The starting design was a 70-residue helical minibinder that lay with its first two helices against a DUF3168 domain-containing protein from Actinomycetes. All structures and binding outcomes described here were computed, and none was measured in an experiment.

Target sequence, possibly one domain of the full protein: MNIATVMDEMGAALATIAGLNVFPFSANRITPPAVIVGWPDPLTYDATLQRGKDRFTLPLYVVVGKVEARSARDRLAVYLDGAAAGSVKAALERHTFTTCDSVRVTEVRVDAVTVAGVEYLGAIFQTDVIGPGGS

Starting binder sequence: SEVEEFKEFMRQFLEILLERIKDSDDEQYAQNMLFIAQIQFQQYAKRHGIDREIFERLFEEFLEEFRRRQ

Here is the predicted structure of the unmutated complex.
């Protein structure tokens, strides 16, 4: 399983959400509302080198606006929904991945996310990625 | 300690980053990965109570090591 191609495919799935900018696809800077596809946790990455299936966790950082902006909370709620047209979870879990076997959102946490010295209201999604190991 | 665990997290990330950029000659790809790393490290530090000044020093050390080894 190639982690970089899975990350690219996750970005493509998220790009189907109207109005959501996907880093690094759209620019080398963040323009909210945006999703940043993070790197796998290194400790989990070591575990995915075991025989059989590879498995890792990968964070997504969604940012919707500066913490003090009134509209930011309303926008964030759209991305947090489990089934709505703007749902991050739905976009990932309905996508038929070709670079891995499955992607599932396992948790989400609302939090402030600092990007280039600016604090944004956002959410951190944890994803569980399973794919072919070194078969 | 939380600081030593953070250093280990950064070290493991650096090894993965260096391995991945050896497969690519794209400088923009490396810059994007460093930008993502800063976001992830800031979130890690916040979650684990790492002081801001300690974070800033450790991240600078991470960047210096990255530059030295690429």

Helix 1 covered a target loop, with binder Phe9, Gln12, Phe13, Ile16 and Arg20 arranged around target Trp39 and Pro42. Helix 2 crossed the neighbouring strands. There, binder Phe35 and Ile39 rested on a hydrophobic patch that included target Phe23, Ile36, Tyr61 and Val115. Binder Gln40 hydrogen-bonded to the target backbone at Trp39, and binder Gln43 and Lys46 did so at Ala112. All mutations below were in the binder.

## Variant 1: Arg20 to Glu

Changing Arg20 to Glu raised computed binding, and this variant became the running best. Both side chains lay against target Trp39, but nearby in helix 1, Leu17 picked up a contact with that ring while Ile16 lost one. Glutamate formed no salt bridge with the target, so the gain may have come from the charge reversal or from a small resettling of the helix.

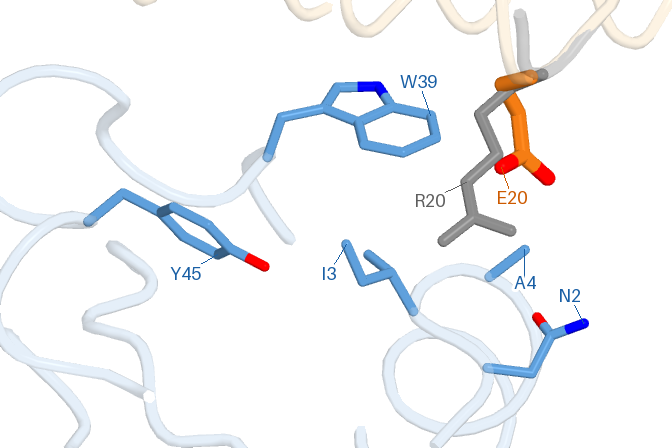
Arg20 to Glu, with the old side chain in gray, the new one in orange, and target residues including Ile3, Trp39 and Tyr45 in blue. Here and below, any dashes link polar atoms that lie close in one sampled model; the text goes by what most predictions agree on, which may be fewer bonds.

## Variant 2: Lys46 to Arg

Lys46 to Arg came out far behind the running best in the prediction. The lysine had made a salt bridge with target Asp111 and a hydrogen bond to the backbone of target Ala112. With arginine, the binder could not be placed reliably. The charge was unchanged, which suggests that the longer side chain and its broad, flat tip fitted these partners poorly.

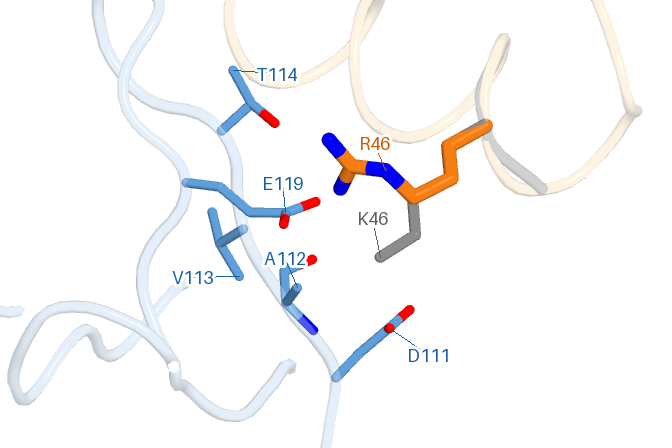
Lys46 to Arg, laid onto the earlier pose beside target Asp111 and Ala112.

## Variant 3: Asn32 to Thr

Computed binding went down sharply with Asn32 to Thr. In the running best, this helix 2 asparagine rested on target Phe23 and Pro24, whereas the variant had no dependable binding mode. Threonine branches close to the backbone and is often awkward in a helix, which may have disturbed the fit.

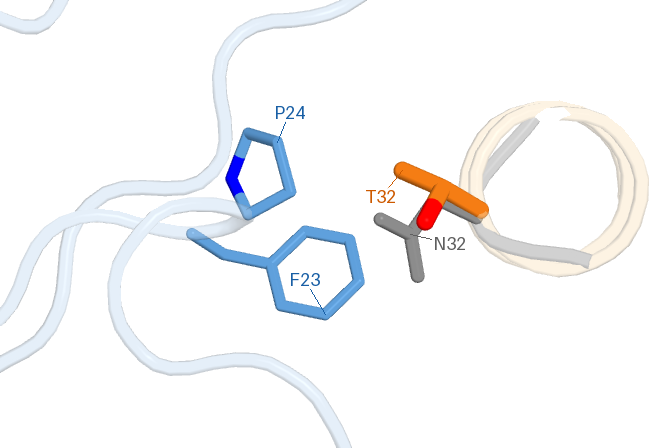
Asn32 to Thr, overlaid on the earlier pose with target Phe23 and Pro24.

## Variant 4: Phe13 to Tyr

The mutation Phe13 to Tyr was expected to reduce affinity greatly. The phenylalanine had sat against target Trp39 and Pro42, and adding a hydroxyl left the binder's position uncertain. One plausible reason is that this largely nonpolar site offered the hydroxyl neither room nor a hydrogen-bond partner.

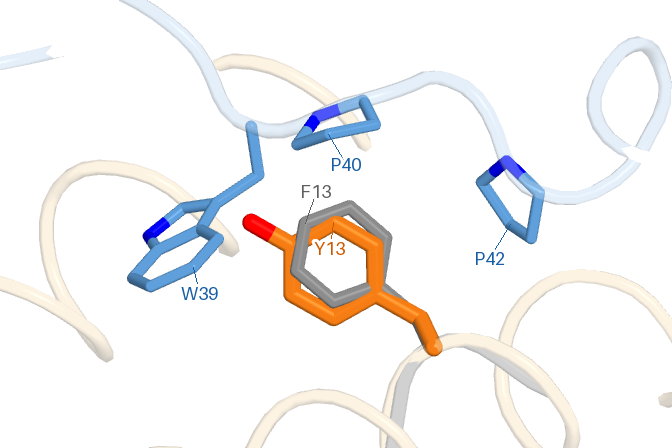
Phe13 to Tyr, placed on the earlier pose near target Trp39, Pro40 and Pro42.

## Variant 5: Gln28 to Arg

With Gln28 to Arg, the design was much less likely to bind, by the model. The glutamine had only grazed target Asn28, and the arginine made a similarly faint contact with target Phe25. These marginal contacts did not explain so large a loss.

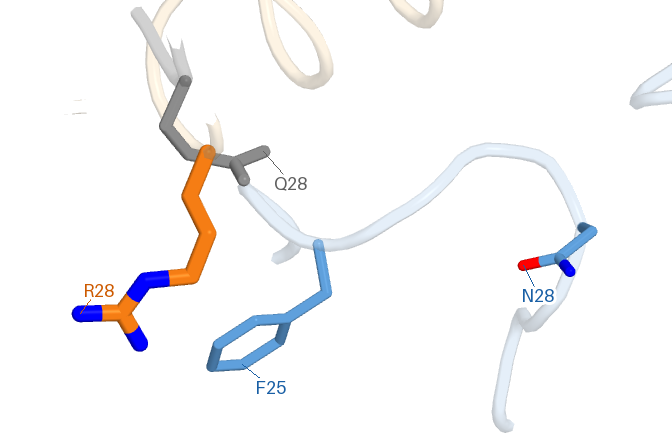
Gln28 to Arg, with target Phe25 and Asn28.

## Variant 6: Gln28 to Arg and Gln40 to Leu

Combining Gln28 to Arg with Gln40 to Leu put the design far behind in the prediction, and no trustworthy complex emerged. Binder Gln28 had been peripheral, but Gln40 had touched target Gly38, Trp39 and Tyr61 and made a backbone hydrogen bond that a leucine side chain cannot form. Since Arg28 had already fared badly alone, this variant did not reveal the leucine's share of the loss.

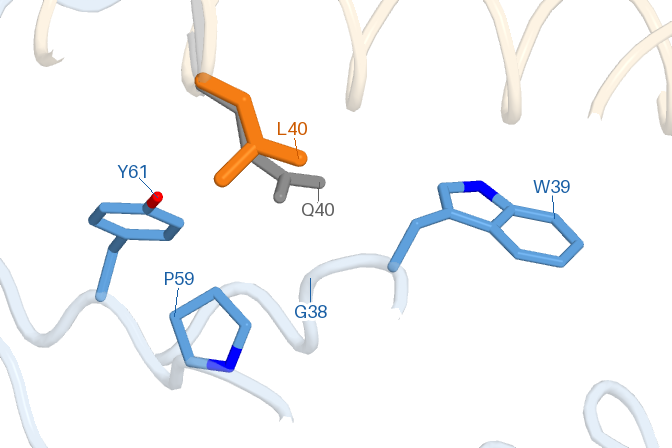
Gln40 to Leu, superimposed on the earlier pose among target Gly38, Trp39, Pro59 and Tyr61.

## Variant 7: Gln40 to Arg

Gln40 to Arg was expected to hurt badly, and the model found no convincing placement for the binder. Arginine can donate hydrogen bonds, but it is longer than glutamine and carries a charge. It probably could not reproduce the way the amide met the backbone of target Trp39 while fitting beside Tyr61.

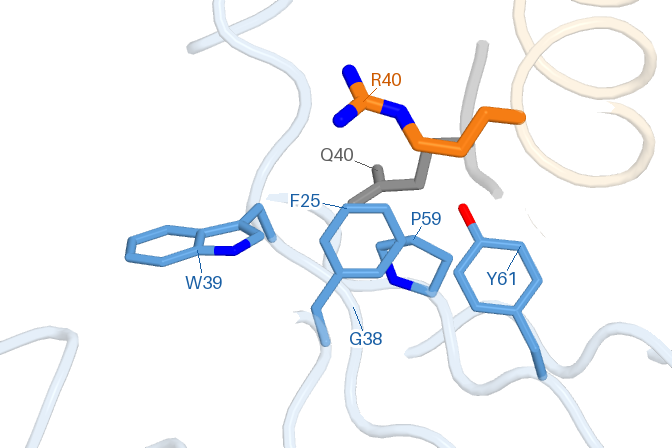
Gln40 to Arg, with target residues including Gly38, Trp39 and Tyr61.

## Variant 8: Gln42 to Val

A steep fall in computed binding followed Gln42 to Val. The glutamine had leaned on target Thr114, and without it the arrangement of the complex was unclear. Valine may have been too short to keep that contact, or its branching may have unsettled helix 2.

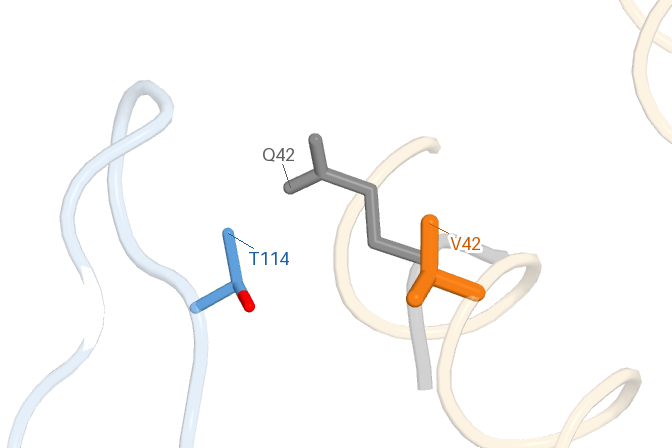
Gln42 to Val, beside target Thr114.

## Variant 9: Phe9 to Tyr and Gln12 to Arg

Together, Phe9 to Tyr and Gln12 to Arg came out ahead in the prediction, and both joined Glu20 in the running best. Each position kept its target partners: Pro42 and Leu43 for the aromatic ring, and Pro42 for position 12. Elsewhere, binder Ile16 regained target Trp39 and binder Ile36 reached target Pro24, while binder Gln40 lost touch with target Gly38. Better seating of the two helices could account for the gain, but neither mutation could be credited separately.

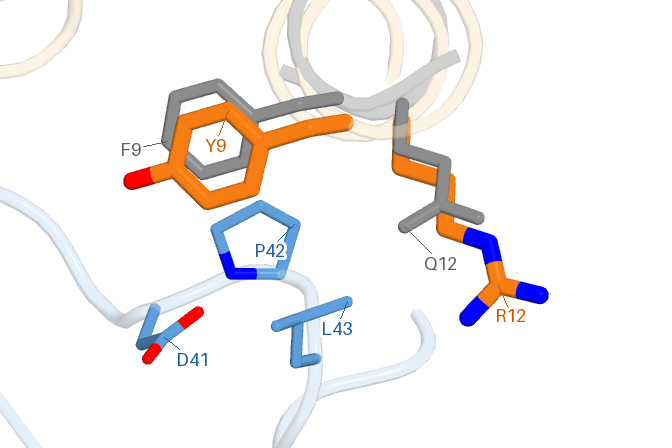
Phe9 to Tyr and Gln12 to Arg, along target Asp41, Pro42 and Leu43.

## Variant 10: Gln40 to Leu

Made alone in the new running best, Gln40 to Leu sent computed binding far down. The glutamine had contacted target Trp39, Pro59 and Tyr61, whereas the leucine variant gave no reliable structure of the complex. The two residues are similar in size, so losing the hydrogen bond to the Trp39 backbone was a likely cause.

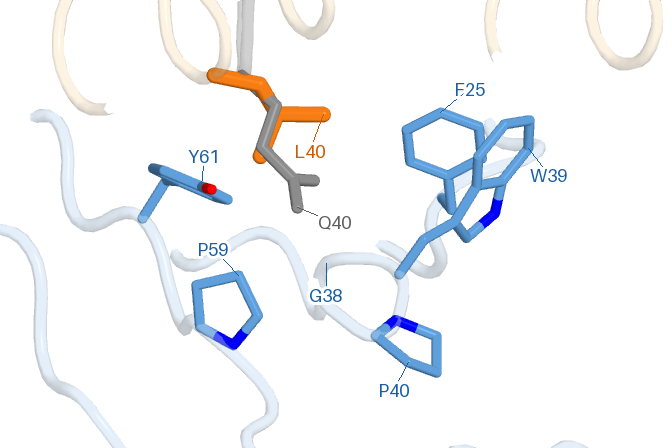
Gln40 to Leu, with target residues including Trp39, Pro59 and Tyr61.

## Variant 11: Ile16 to Phe and Ile39 to Val

The pair Ile16 to Phe and Ile39 to Val was expected to reduce affinity and was not kept. Binder Ile16 had touched target Trp39, Pro42 and Tyr45, but phenylalanine retained only Pro42. Valine at position 39 kept the same target partners, Ile36, Tyr61 and Val115, with one carbon fewer. Poorer packing at either site may have outweighed the new contacts of binder Ile36 with target Ile36 and of binder Gln40 with target Gly38.

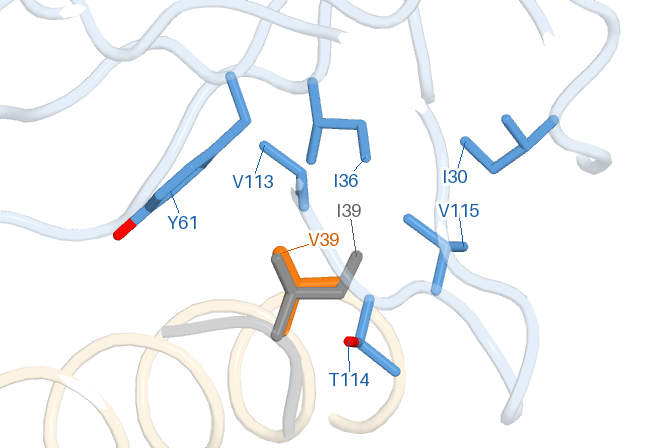
Ile39 to Val, with target residues including Ile36, Tyr61 and Val115.

## Variant 12: Asn32 to Ile

By the model, Asn32 to Ile made binding much less likely. Target Phe23 and Pro24, the asparagine's partners, might seem suited to a hydrophobic neighbour, yet the binder had no well-defined position. Isoleucine shares threonine's branching next to the backbone, so both results could reflect an unsuitable shape or the loss of the amide.

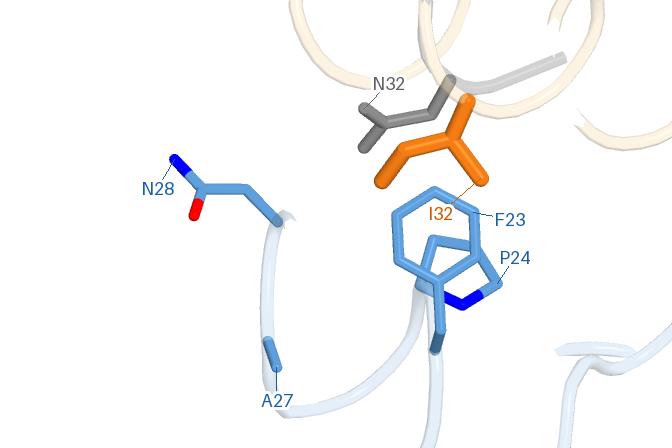
Asn32 to Ile, laid onto the earlier pose near target Phe23, Pro24, Ala27 and Asn28.

## Variant 13: Ile36 to Leu

Ile36 to Leu came out behind in the prediction. The binder's isoleucine had met target Phe23, Pro24 and Gly38. Leucine gave up Phe23 and spread onto target Ile36, Val37, Trp39 and Tyr61, and binder Asn32 gained a hydrogen bond to the backbone of target Ser26. Further along the helix, however, Gln40 lost target Pro59 and Gln43 lost its bond to the backbone of target Ala112. The wider local contact seems to have come at the expense of the fit elsewhere.

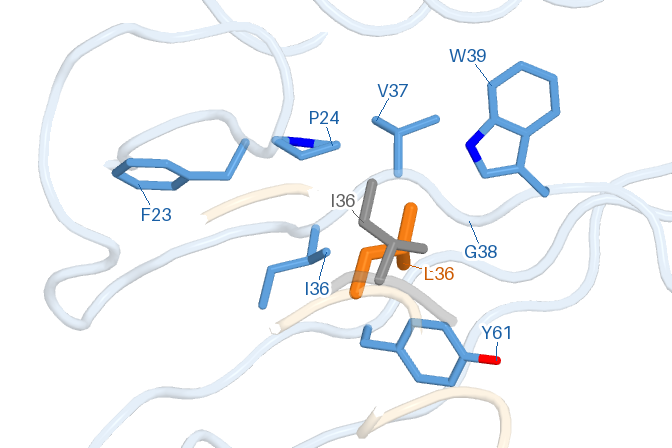
Binder Ile36 to Leu, with target residues including Phe23, Pro24, Gly38 and Tyr61.

## Variant 14: Leu17 to Val

Computed binding stayed about level with Leu17 to Val, so the running best kept its leucine. Valine settled against target Trp39, which leucine had only brushed, while binder Ile36 lost its contact with target Pro24. The two changes may have cancelled out.

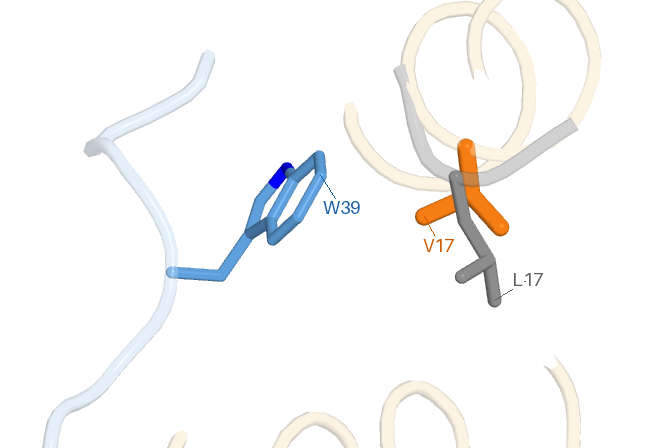
Leu17 to Val, next to target Trp39.

## Variant 15: Met33 to Trp and Gln40 to Met

Met33 to Trp with Gln40 to Met was expected to hurt severely. Binder Met33 had lain on target Met7 and Trp39, but tryptophan met Pro24 instead. Methionine at position 40 still touched target Trp39 and Tyr61, without the hydrogen bond or the Pro59 contact.

The binder also shifted. Helix 2 gained contacts at target Ser26, Asn28 and Arg29, while binder Phe13 and Ile16 left target Pro42 and binder Tyr9 left target Leu43. The bulky tryptophan, the missing hydrogen bond or both could have driven the move.

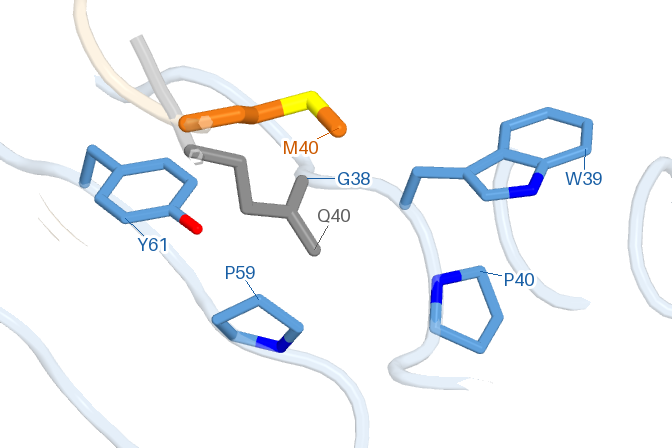
Gln40 to Met, with target residues including Trp39, Pro59 and Tyr61.

## Variant 16: Gln40 to Arg

Retried with Tyr9 and Arg12 present, Gln40 to Arg again fell far behind in the prediction. No credible binding mode replaced the one in which glutamine bonded to the backbone of target Trp39. The changes in helix 1 apparently did not make up for an arginine here.

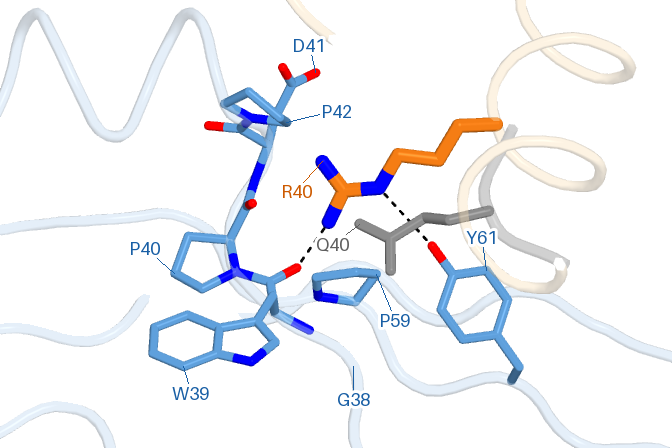
Gln40 to Arg, with target Gly38 through Pro42, Pro59 and Tyr61.

## Variant 17: Gln40 to Leu and Arg47 to Glu

Pairing Gln40 to Leu with Arg47 to Glu lowered computed binding greatly and left the binder's placement in doubt. Binder Arg47 had sat near the like charge of target Arg109, so glutamate could in principle have turned repulsion into attraction. Leu40 alone had already caused a large loss, however, and the effect of the charge swap remained unknown.

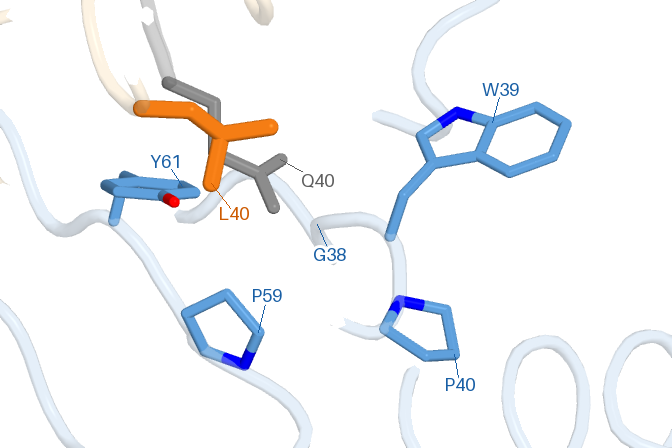
Gln40 to Leu, among target Gly38, Trp39, Pro40, Pro59 and Tyr61.

## Variant 18: Ile36 to Phe

A large drop in affinity was expected from Ile36 to Phe. The ring kept target Phe23 but exchanged target Pro24 and Gly38 for Phe25 and the target's own Ile36. The binder moved, and its Asn32 also lost Pro24. Together with the leucine result, this suggested that isoleucine's shape helped seat helix 2.

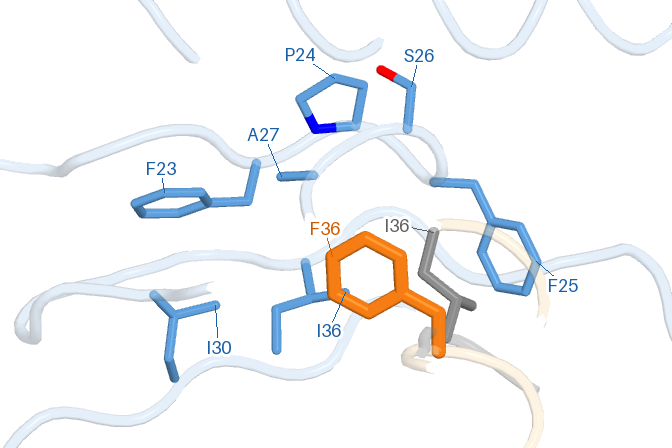
Binder Ile36 to Phe, with target residues including Phe23, Pro24, Phe25 and Ile36.

## Variant 19: Arg52 to Phe

Arg52 to Phe was expected to enhance affinity and was carried into the running best. Neither side chain at this helix 3 position made a consistent contact with the target, but binder Arg12 gained a salt bridge with target Asp46. The effect was presumably indirect, perhaps through the packing of the binder's helices, although the contacts did not show how.

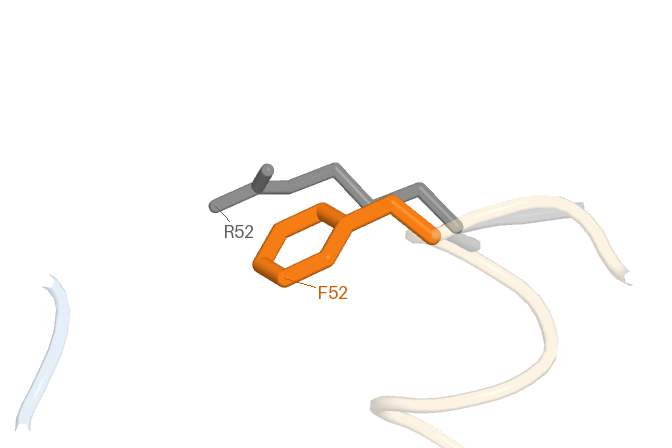
Arg52 to Phe, with no target residue near enough to be drawn.

## The final design

Variant 19 was the best overall and came out far ahead of the starting design in the prediction, with a confidently modelled interface. It carried Phe9 to Tyr, Gln12 to Arg, Arg20 to Glu and Arg52 to Phe.

Final binder sequence: SEVEEFKEYMRRFLEILLEEIKDSDDEQYAQNMLFIAQIQFQQYAKRHGIDFEIFERLFEEFLEEFRRRQ

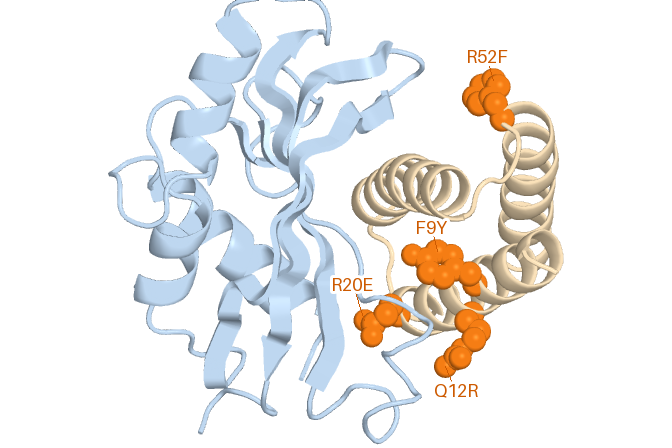
The whole final complex, with the target in pale blue, the binder in pale orange and the side chains that differ from the start as orange spheres.

## What the predictions favored

On helix 1, the predictions favored nonpolar side chains around target Trp39 and Pro42: Phe13, Ile16 and either leucine or valine at 17. Polar and charged groups suited the flanks, where binder Tyr9 lay on target Pro42 and Leu43, binder Arg12 paired with target Asp46, and binder Glu20 rested on target Ile3 and Trp39. Away from the interface, phenylalanine was preferred to arginine at binder position 52.

Helix 2 was favored as it began. Its Met33, Phe35, Ile36 and Ile39 covered hydrophobic target surface, while its Gln40, Gln43 and Lys46 hydrogen-bonded to the target backbone, with the lysine also pairing with target Asp111. The case for glutamine at 40 was the strongest, since every variant lacking it fell far behind.

The binder changes to avoid, by the model, were threonine or isoleucine at 32, valine at 42, leucine or phenylalanine at 36, and arginine at 28. Even the conservative swaps Phe13 to Tyr and Lys46 to Arg were costly, suggesting that this target called for a close match in side-chain shape as well as in charge and hydrophobicity.